The target is a nucleotidyltransferase.

Target sequence: MRETLKVINELKDKGLIIDYAIGGGIAALFYIEPFLTYDLDVFIISVERADEKNLILLSPMFNHLKSKGYSRKGEHIVIGGVPVQFIPADELEKEAVGNAKVIEYEGIKAKVITPEYLIAILLRAGRKKDIEKIEKLLEQTDVDRKKLEEILNKFGLKEKFKSLKEL

Starting minibinder sequence: RFTREERRERFKNQMRTRRQLFEEAIRAIAESDDFESEEERREYIEQLEAAFEQISRFIEEVWEQLQ

The predicted pose of the binder on its target:
Amino acid sequence: MRETLKVINELKDKGLIIDYAIGGGIAALFYIEPFLTYDLDVFIISVERADEKNLILLSPMFNHLKSKGYSRKGEHIVIGGVPVQFIPADELEKEAVGNAKVIEYEGIKAKVITPEYLIAILLRAGRKKDIEKIEKLLEQTDVDRKKLEEILNKFGLKEKFKSLKEL
Amino acid sequence: RFTREERRERFKNQMRTRRQLFEEAIRAIAESDDFESEEERREYIEQLEAAFEQISRFIEEVWEQLQ
Repeated sequence: MRETLKVINELKDKGLIIDYAIGGGIAALFYIEPFLTYDLDVFIISVERADEKNLILLSPMFNHLKSKGYSRKGEHIVIGGVPVQFIPADELEKEAVGNAKVIEYEGIKAKVITPEYLIAILLRAGRKKDIEKIEKLLEQTDVDRKKLEEILNKFGLKEKFKSLKEL
Repeated sequence: RFTREERRERFKNQMRTRRQLFEEAIRAIAESDDFESEEERREYIEQLEAAFEQISRFIEEVWEQLQ
């Protein structure tokens, strides 16, 4: 993971992305019982063109990675032996990135999405496997319930969350 | 609710279980007929092994910081 994190941090240092955090399956593995996952989901806050609404500028990031010898294989780029998926953050995920926990691995700083935001993102996705991860997060880690409620209210997810308790 | 020590012990057991699941998955791939050649199968297994070890080391070294 050292090379992987260095390359991702270089994207931020060069201004090719504004910020990032690790989400998805790997973020969940810090908080719940393990499952097999082989890829790294990275939520990114992308650079936007000022004169073109909703145009996300991912080409400079991908061109930089290609110039370093990393090529796309489907939705992933293998960096340091790890398949990485770069996911442009929507408004919920941008807030998750902004509130992510800073960690250090082998002298390299990285960001990991917190359980409260991970629950909200999974709930919005709403697949059976996502709901199972939410249940495990609520059972196996110390979730800040006040913070979670604030997030759910802000992003209109409170009713969807209540429906889980009825199941 | 678990104490930090109980969570750490549970984490160690969970990582052992995760490795066992991976070994089972590799055996299933080794017995699969979804590959055109032995070289293709071997390269796929090597890619999975590299990713698994990189991710496992990352989780093990960082886990305490997120508790």

All structures and binding effects described here are computed predictions, and experiments might show something different.

## Design 1: Leu21Tyr

Leu21Tyr, in the binder's first helix, left predicted binding essentially unchanged. Leucine and tyrosine both rested against target Leu36, so the larger ring found no new partner. The starting sequence remained the baseline.

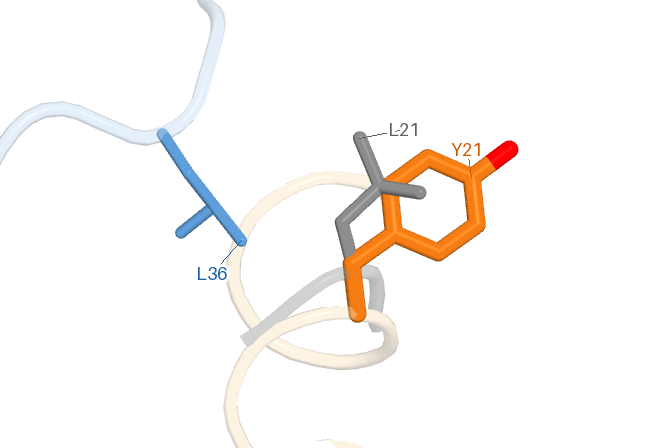
Leu21Tyr beside target Leu36, with the old side chain in gray, the new one in orange and the target in blue. Here and below, any dashes link polar atoms that lie close in one sampled model; the discussion ignores those that don't recur across predictions.

## Design 2: Leu48Ser and Phe58Gln

Together, Leu48Ser and Phe58Gln in the second helix sharply reduced predicted binding. Binder Leu48 had touched target Tyr38, while Phe58 had filled a hydrophobic patch formed by target Met1, Leu5, Ile22, Ile26, Phe30, Ile103 and Tyr105. The variant could not be placed reliably on the target. Lost nonpolar packing is the likely cause, though neither edit was tested alone. Both were discarded.

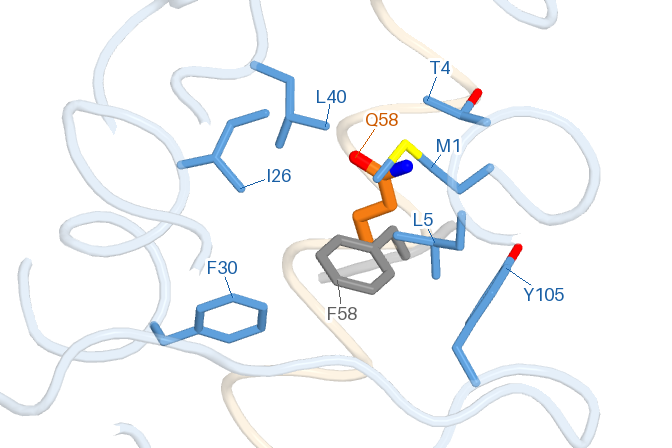
Phe58Gln, laid onto the earlier pose, among target residues including Met1, Leu5, Ile26, Phe30 and Tyr105.

## Design 3: Phe22His

With Phe22His in the first helix, predicted binding improved. Histidine preserved phenylalanine's packing against target Leu36 and Tyr38 and added a hydrogen bond to Tyr38. A ring that can both pack and pair with a polar group plausibly suits this site, although new contacts elsewhere, such as binder Phe11 with target Pro34, may have contributed. This became the baseline.

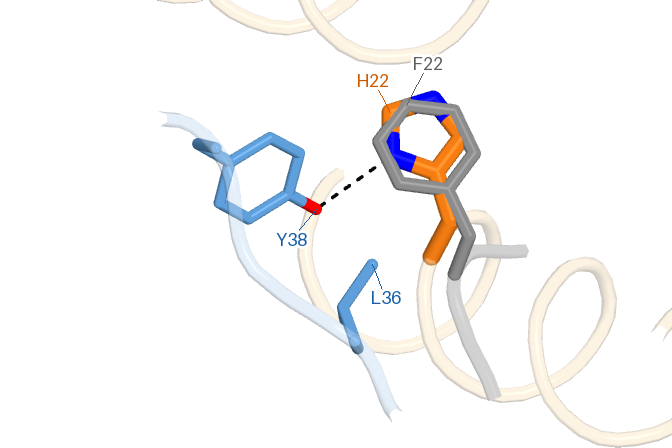
Phe22His with target Leu36 and Tyr38.

## Design 4: Val62Leu

Val62Leu made no appreciable difference to predicted binding. On the second helix, valine had touched target Phe30, Ile103 and Tyr105, whereas leucine reached only Phe30. Neighbouring contacts shifted too, with binder Phe58 gaining target Leu29 but losing Leu5 and Ile22. Valine stayed.

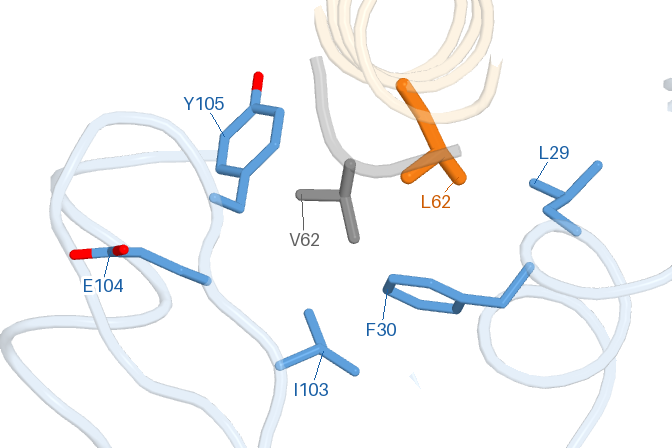
Val62Leu near target Phe30, Ile103 and Tyr105.

## Design 5: Arg7Ile

Predicted binding was about the same after Arg7Ile, early in the first helix. Arginine had only grazed target Gln140, and isoleucine made no lasting contact, which suggests a position outside the working interface. The edit was not kept.

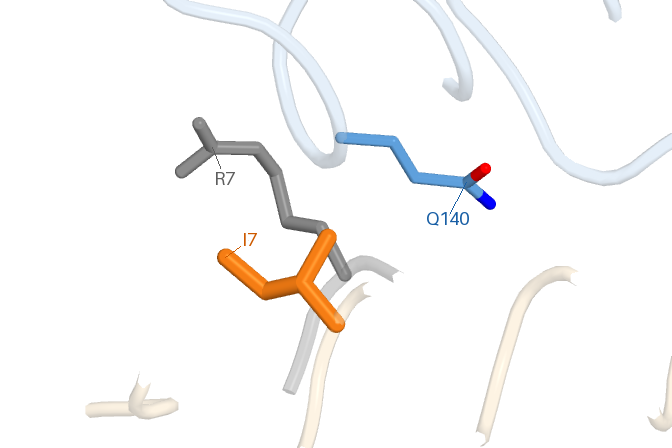
Arg7Ile and target Gln140.

## Design 6: His22Tyr and Gln65Met

The pair His22Tyr and Gln65Met left predicted binding near the baseline. Binder Tyr22 still lay against target Leu36 and Tyr38 but lacked histidine's hydrogen bond. Late in the second helix, methionine merely brushed target Glu104, giving up glutamine's contact with target Ile103 and hydrogen bonds to Lys101 and Glu104. New packing elsewhere may have compensated, but the contacts do not clearly explain the tolerance. Neither edit was retained.

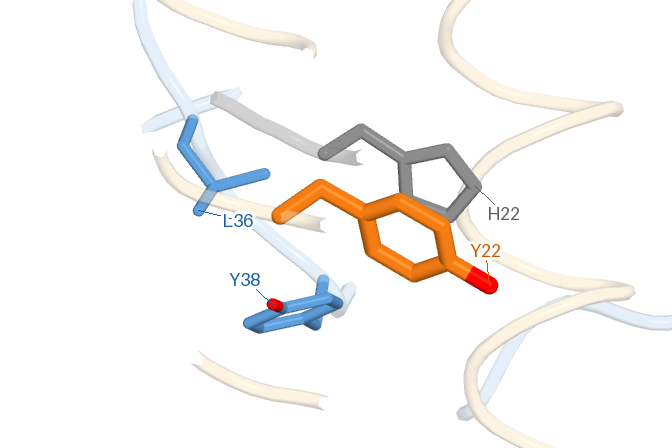
His22Tyr beside target Leu36 and Tyr38.

## Design 7: Ala51Lys

Ala51Lys, in the second helix, greatly reduced predicted binding. Alanine had sat against target Tyr38, its backbone hydrogen-bonded to that of target Gly81. Lysine touched target Tyr38 and Pro83 but lost that bond, and binder Phe11, Met15 and Arg18 all came away from target Pro34. Although hydrogen bonds formed elsewhere, the long, charged side chain probably disturbed how the helices were seated. Alanine was kept.

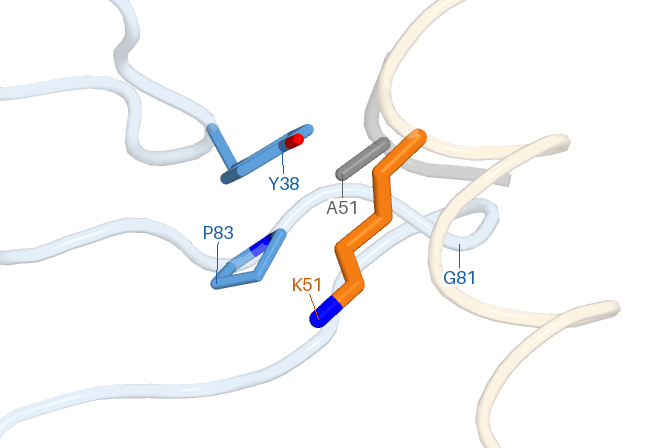
Ala51Lys with target Tyr38, Gly81 and Pro83.

## Design 8: Trp63Ile

Trp63Ile had little effect on predicted binding. This second-helix position exchanged a contact with target Phe30 for one with Leu29, so a smaller hydrophobic side chain apparently served about as well. The baseline kept tryptophan.

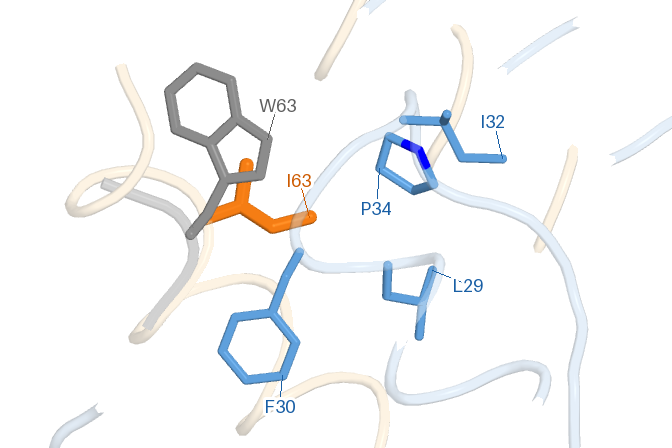
Trp63Ile near target Leu29, Phe30, Ile32 and Pro34.

## Design 9: Gln14Trp

Gln14Trp, in the first helix, improved predicted binding. Glutamine had contacted target Glu33 and Pro34; tryptophan held on to these and extended to Tyr31, Ile32 and Gln140. Binder Arg10 also traded its salt bridge with target Glu33 for a hydrogen bond to the Gln140 backbone. The broad indole probably covered enough surface to outweigh the loss of binder Phe11 and Met15 from target Pro34. Trp14 joined His22 in the baseline.

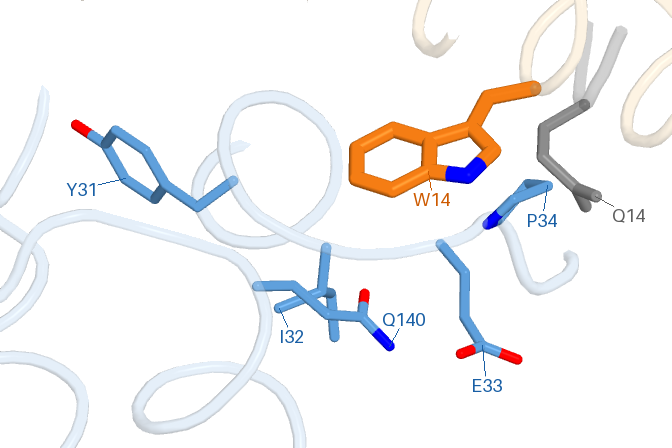
Gln14Trp among target Tyr31, Ile32, Glu33, Pro34 and Gln140.

## Design 10: Trp14Tyr and Gln54Met

Predicted binding was much reduced by Trp14Tyr with Gln54Met. Tyrosine hydrogen-bonded to target Gln140 but no longer reached target Tyr31. In the second helix, methionine lost glutamine's hydrogen bond to the target Met1 backbone and lay against target Gly80, Gly81 and Val82. Nearby, binder Ala51 lost its hold on target Tyr38 and Gly81. Either edit, or both, could be responsible, and both were dropped.

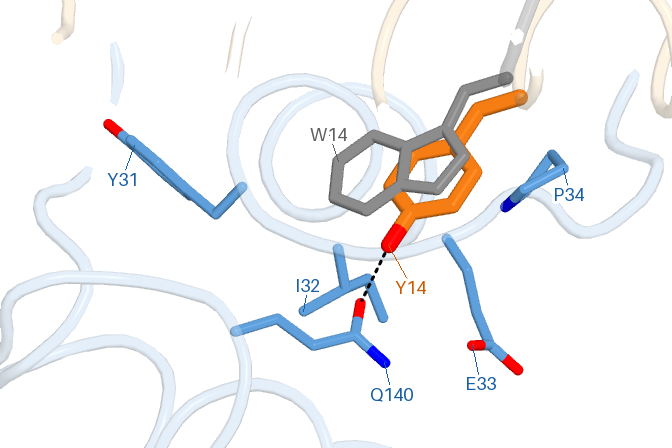
Trp14Tyr with target Tyr31 through Pro34 and Gln140.

## Design 11: Arg57His

After Arg57His in the second helix, predicted binding was effectively unchanged. A salt bridge to target Glu106 gave way to a glancing contact with target Tyr105. Binder Glu61 also ceased to sit near the like-charged Glu106, so relief of repulsion may have offset the lost attraction. Arginine remained.

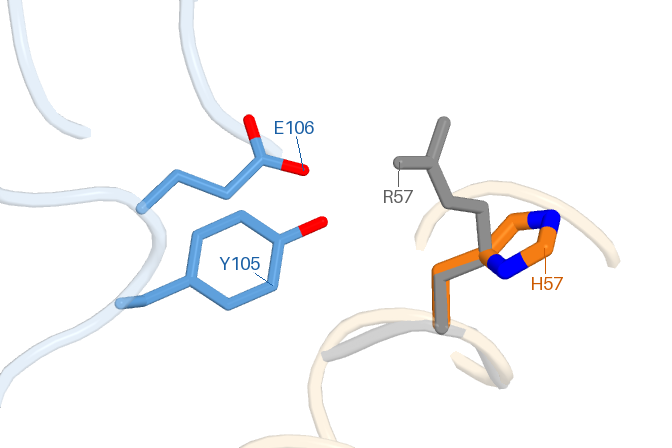
Arg57His beside target Tyr105 and Glu106.

## Design 12: Arg18Gln and Gln65Arg

Combining Arg18Gln with Gln65Arg strongly reduced predicted binding. Position 18, in the first helix, shifted from target Pro34 to Leu36. Position 65 lost its packing against target Ile103 and its hydrogen bond to the Glu104 backbone, though similar losses had been tolerated with methionine. The withdrawal of binder Trp14 from target Tyr31 and Gln140 may therefore have mattered more, but it cannot be assigned to either edit. The baseline stood.

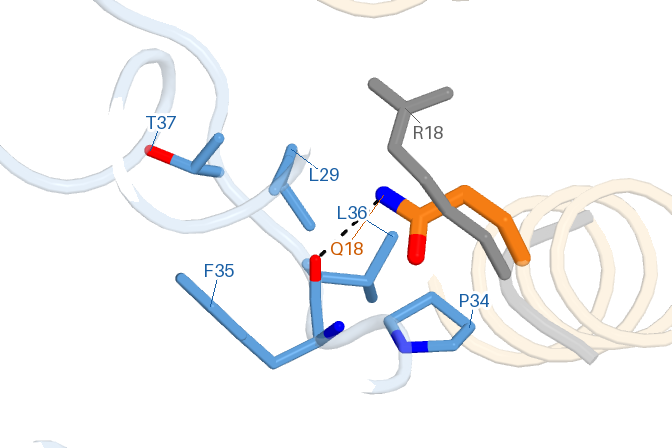
Arg18Gln near target Leu29 and Pro34 through Thr37.

## Design 13: Leu48Ile

Leu48Ile left predicted binding much as it was. Both isomers reached from the second helix to target Tyr38, suggesting that this contact was indifferent to where the side chain branched. Leucine was retained.

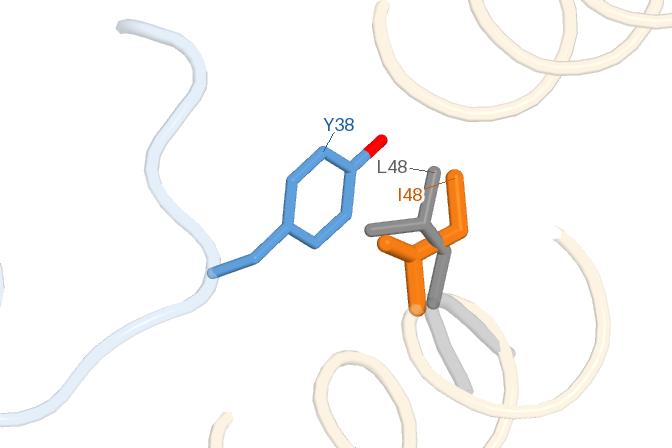
Leu48Ile and target Tyr38.

## Design 14: Ala25Met

Predicted binding held steady with Ala25Met in the first helix. Alanine had scarcely reached target Leu36 and Tyr38, while methionine made fuller contact with Leu36. Extra packing at this edge seemed to add little, and the edit was not carried forward.

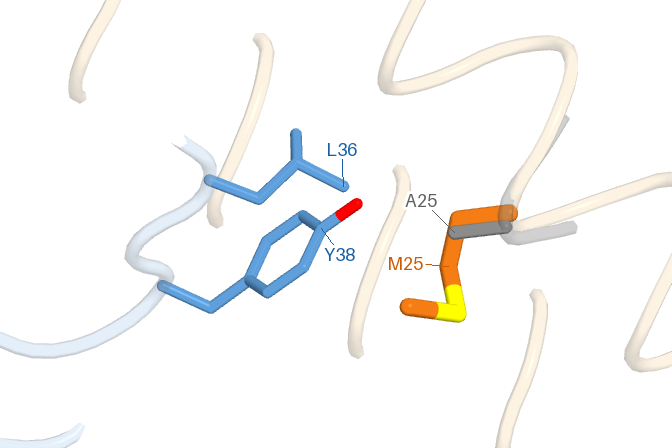
Ala25Met with target Leu36 and Tyr38.

## Design 15: Leu21Met

Leu21Met produced no clear change in predicted binding. The flexible methionine kept leucine's contact with target Leu36 and added Pro34. Taken with the earlier tyrosine, this suggests that the position accepts various bulky side chains without much preference. The baseline kept leucine.

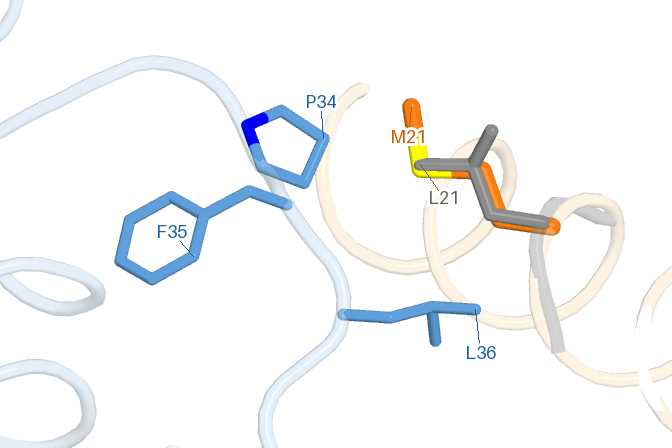
Leu21Met beside target Pro34, Phe35 and Leu36.

## Design 16: Arg18Leu and Ile59Leu

Made together, Arg18Leu and Ile59Leu improved predicted binding. Binder Leu18 kept arginine's contact with target Pro34 and added Leu36, replacing a charge beside a largely nonpolar loop. In the second helix, Leu59 touched target Leu29 and Phe30 just as isoleucine had, while binder Phe58 lost target Leu5. A better hydrophobic fit at either edited position could explain the gain. Both edits were kept.

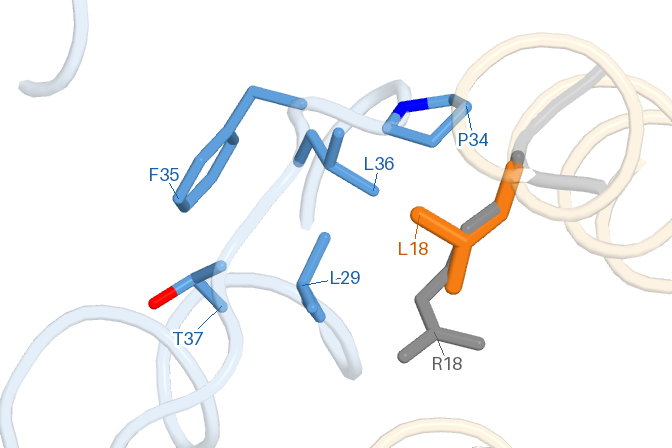
Arg18Leu with target Leu29 and Pro34 through Thr37.

## What the predictions favor

The best design overall was Design 16, carrying Gln14Trp, Arg18Leu, Phe22His and Ile59Leu. Its predicted binding was greatly improved over the start, and its interface was modelled with confidence.

Final sequence: RFTREERRERFKNWMRTLRQLHEEAIRAIAESDDFESEEERREYIEQLEAAFEQISRFLEEVWEQLQ

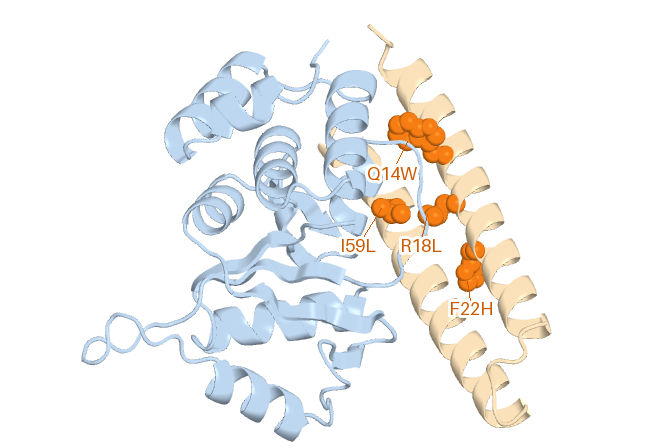
The final complex, with the target in pale blue, the binder in pale orange and side chains that differ from the start as orange spheres.

The predictions favor a hydrophobic face on the binder's second helix, with Phe58, Leu59, Val62 and Leu66 covering the target surface around Phe30, Ile103 and Tyr105, and Ile55 spanning target Ile26 and Tyr38. Hydrophobic swaps were tolerated at binder positions 48, 62 and 63, while position 51 appears to suit a small side chain.

Along the first helix, they favor a broad aromatic at position 14 reaching target Tyr31 and Gln140, and a ring at 22 that hydrogen-bonds to target Tyr38. Leucine at 18, against target Pro34 and Leu36, was favored in combination with binder Leu59. Extra bulk at binder positions 21 and 25 brought no clear benefit.

The predictions argue against lysine at binder position 51, polar residues at 48 and 58 together, and the pairs Trp14Tyr with Gln54Met and Arg18Gln with Gln65Arg. Overall, they favor close nonpolar packing, with hydrogen bonds added where they leave that packing intact.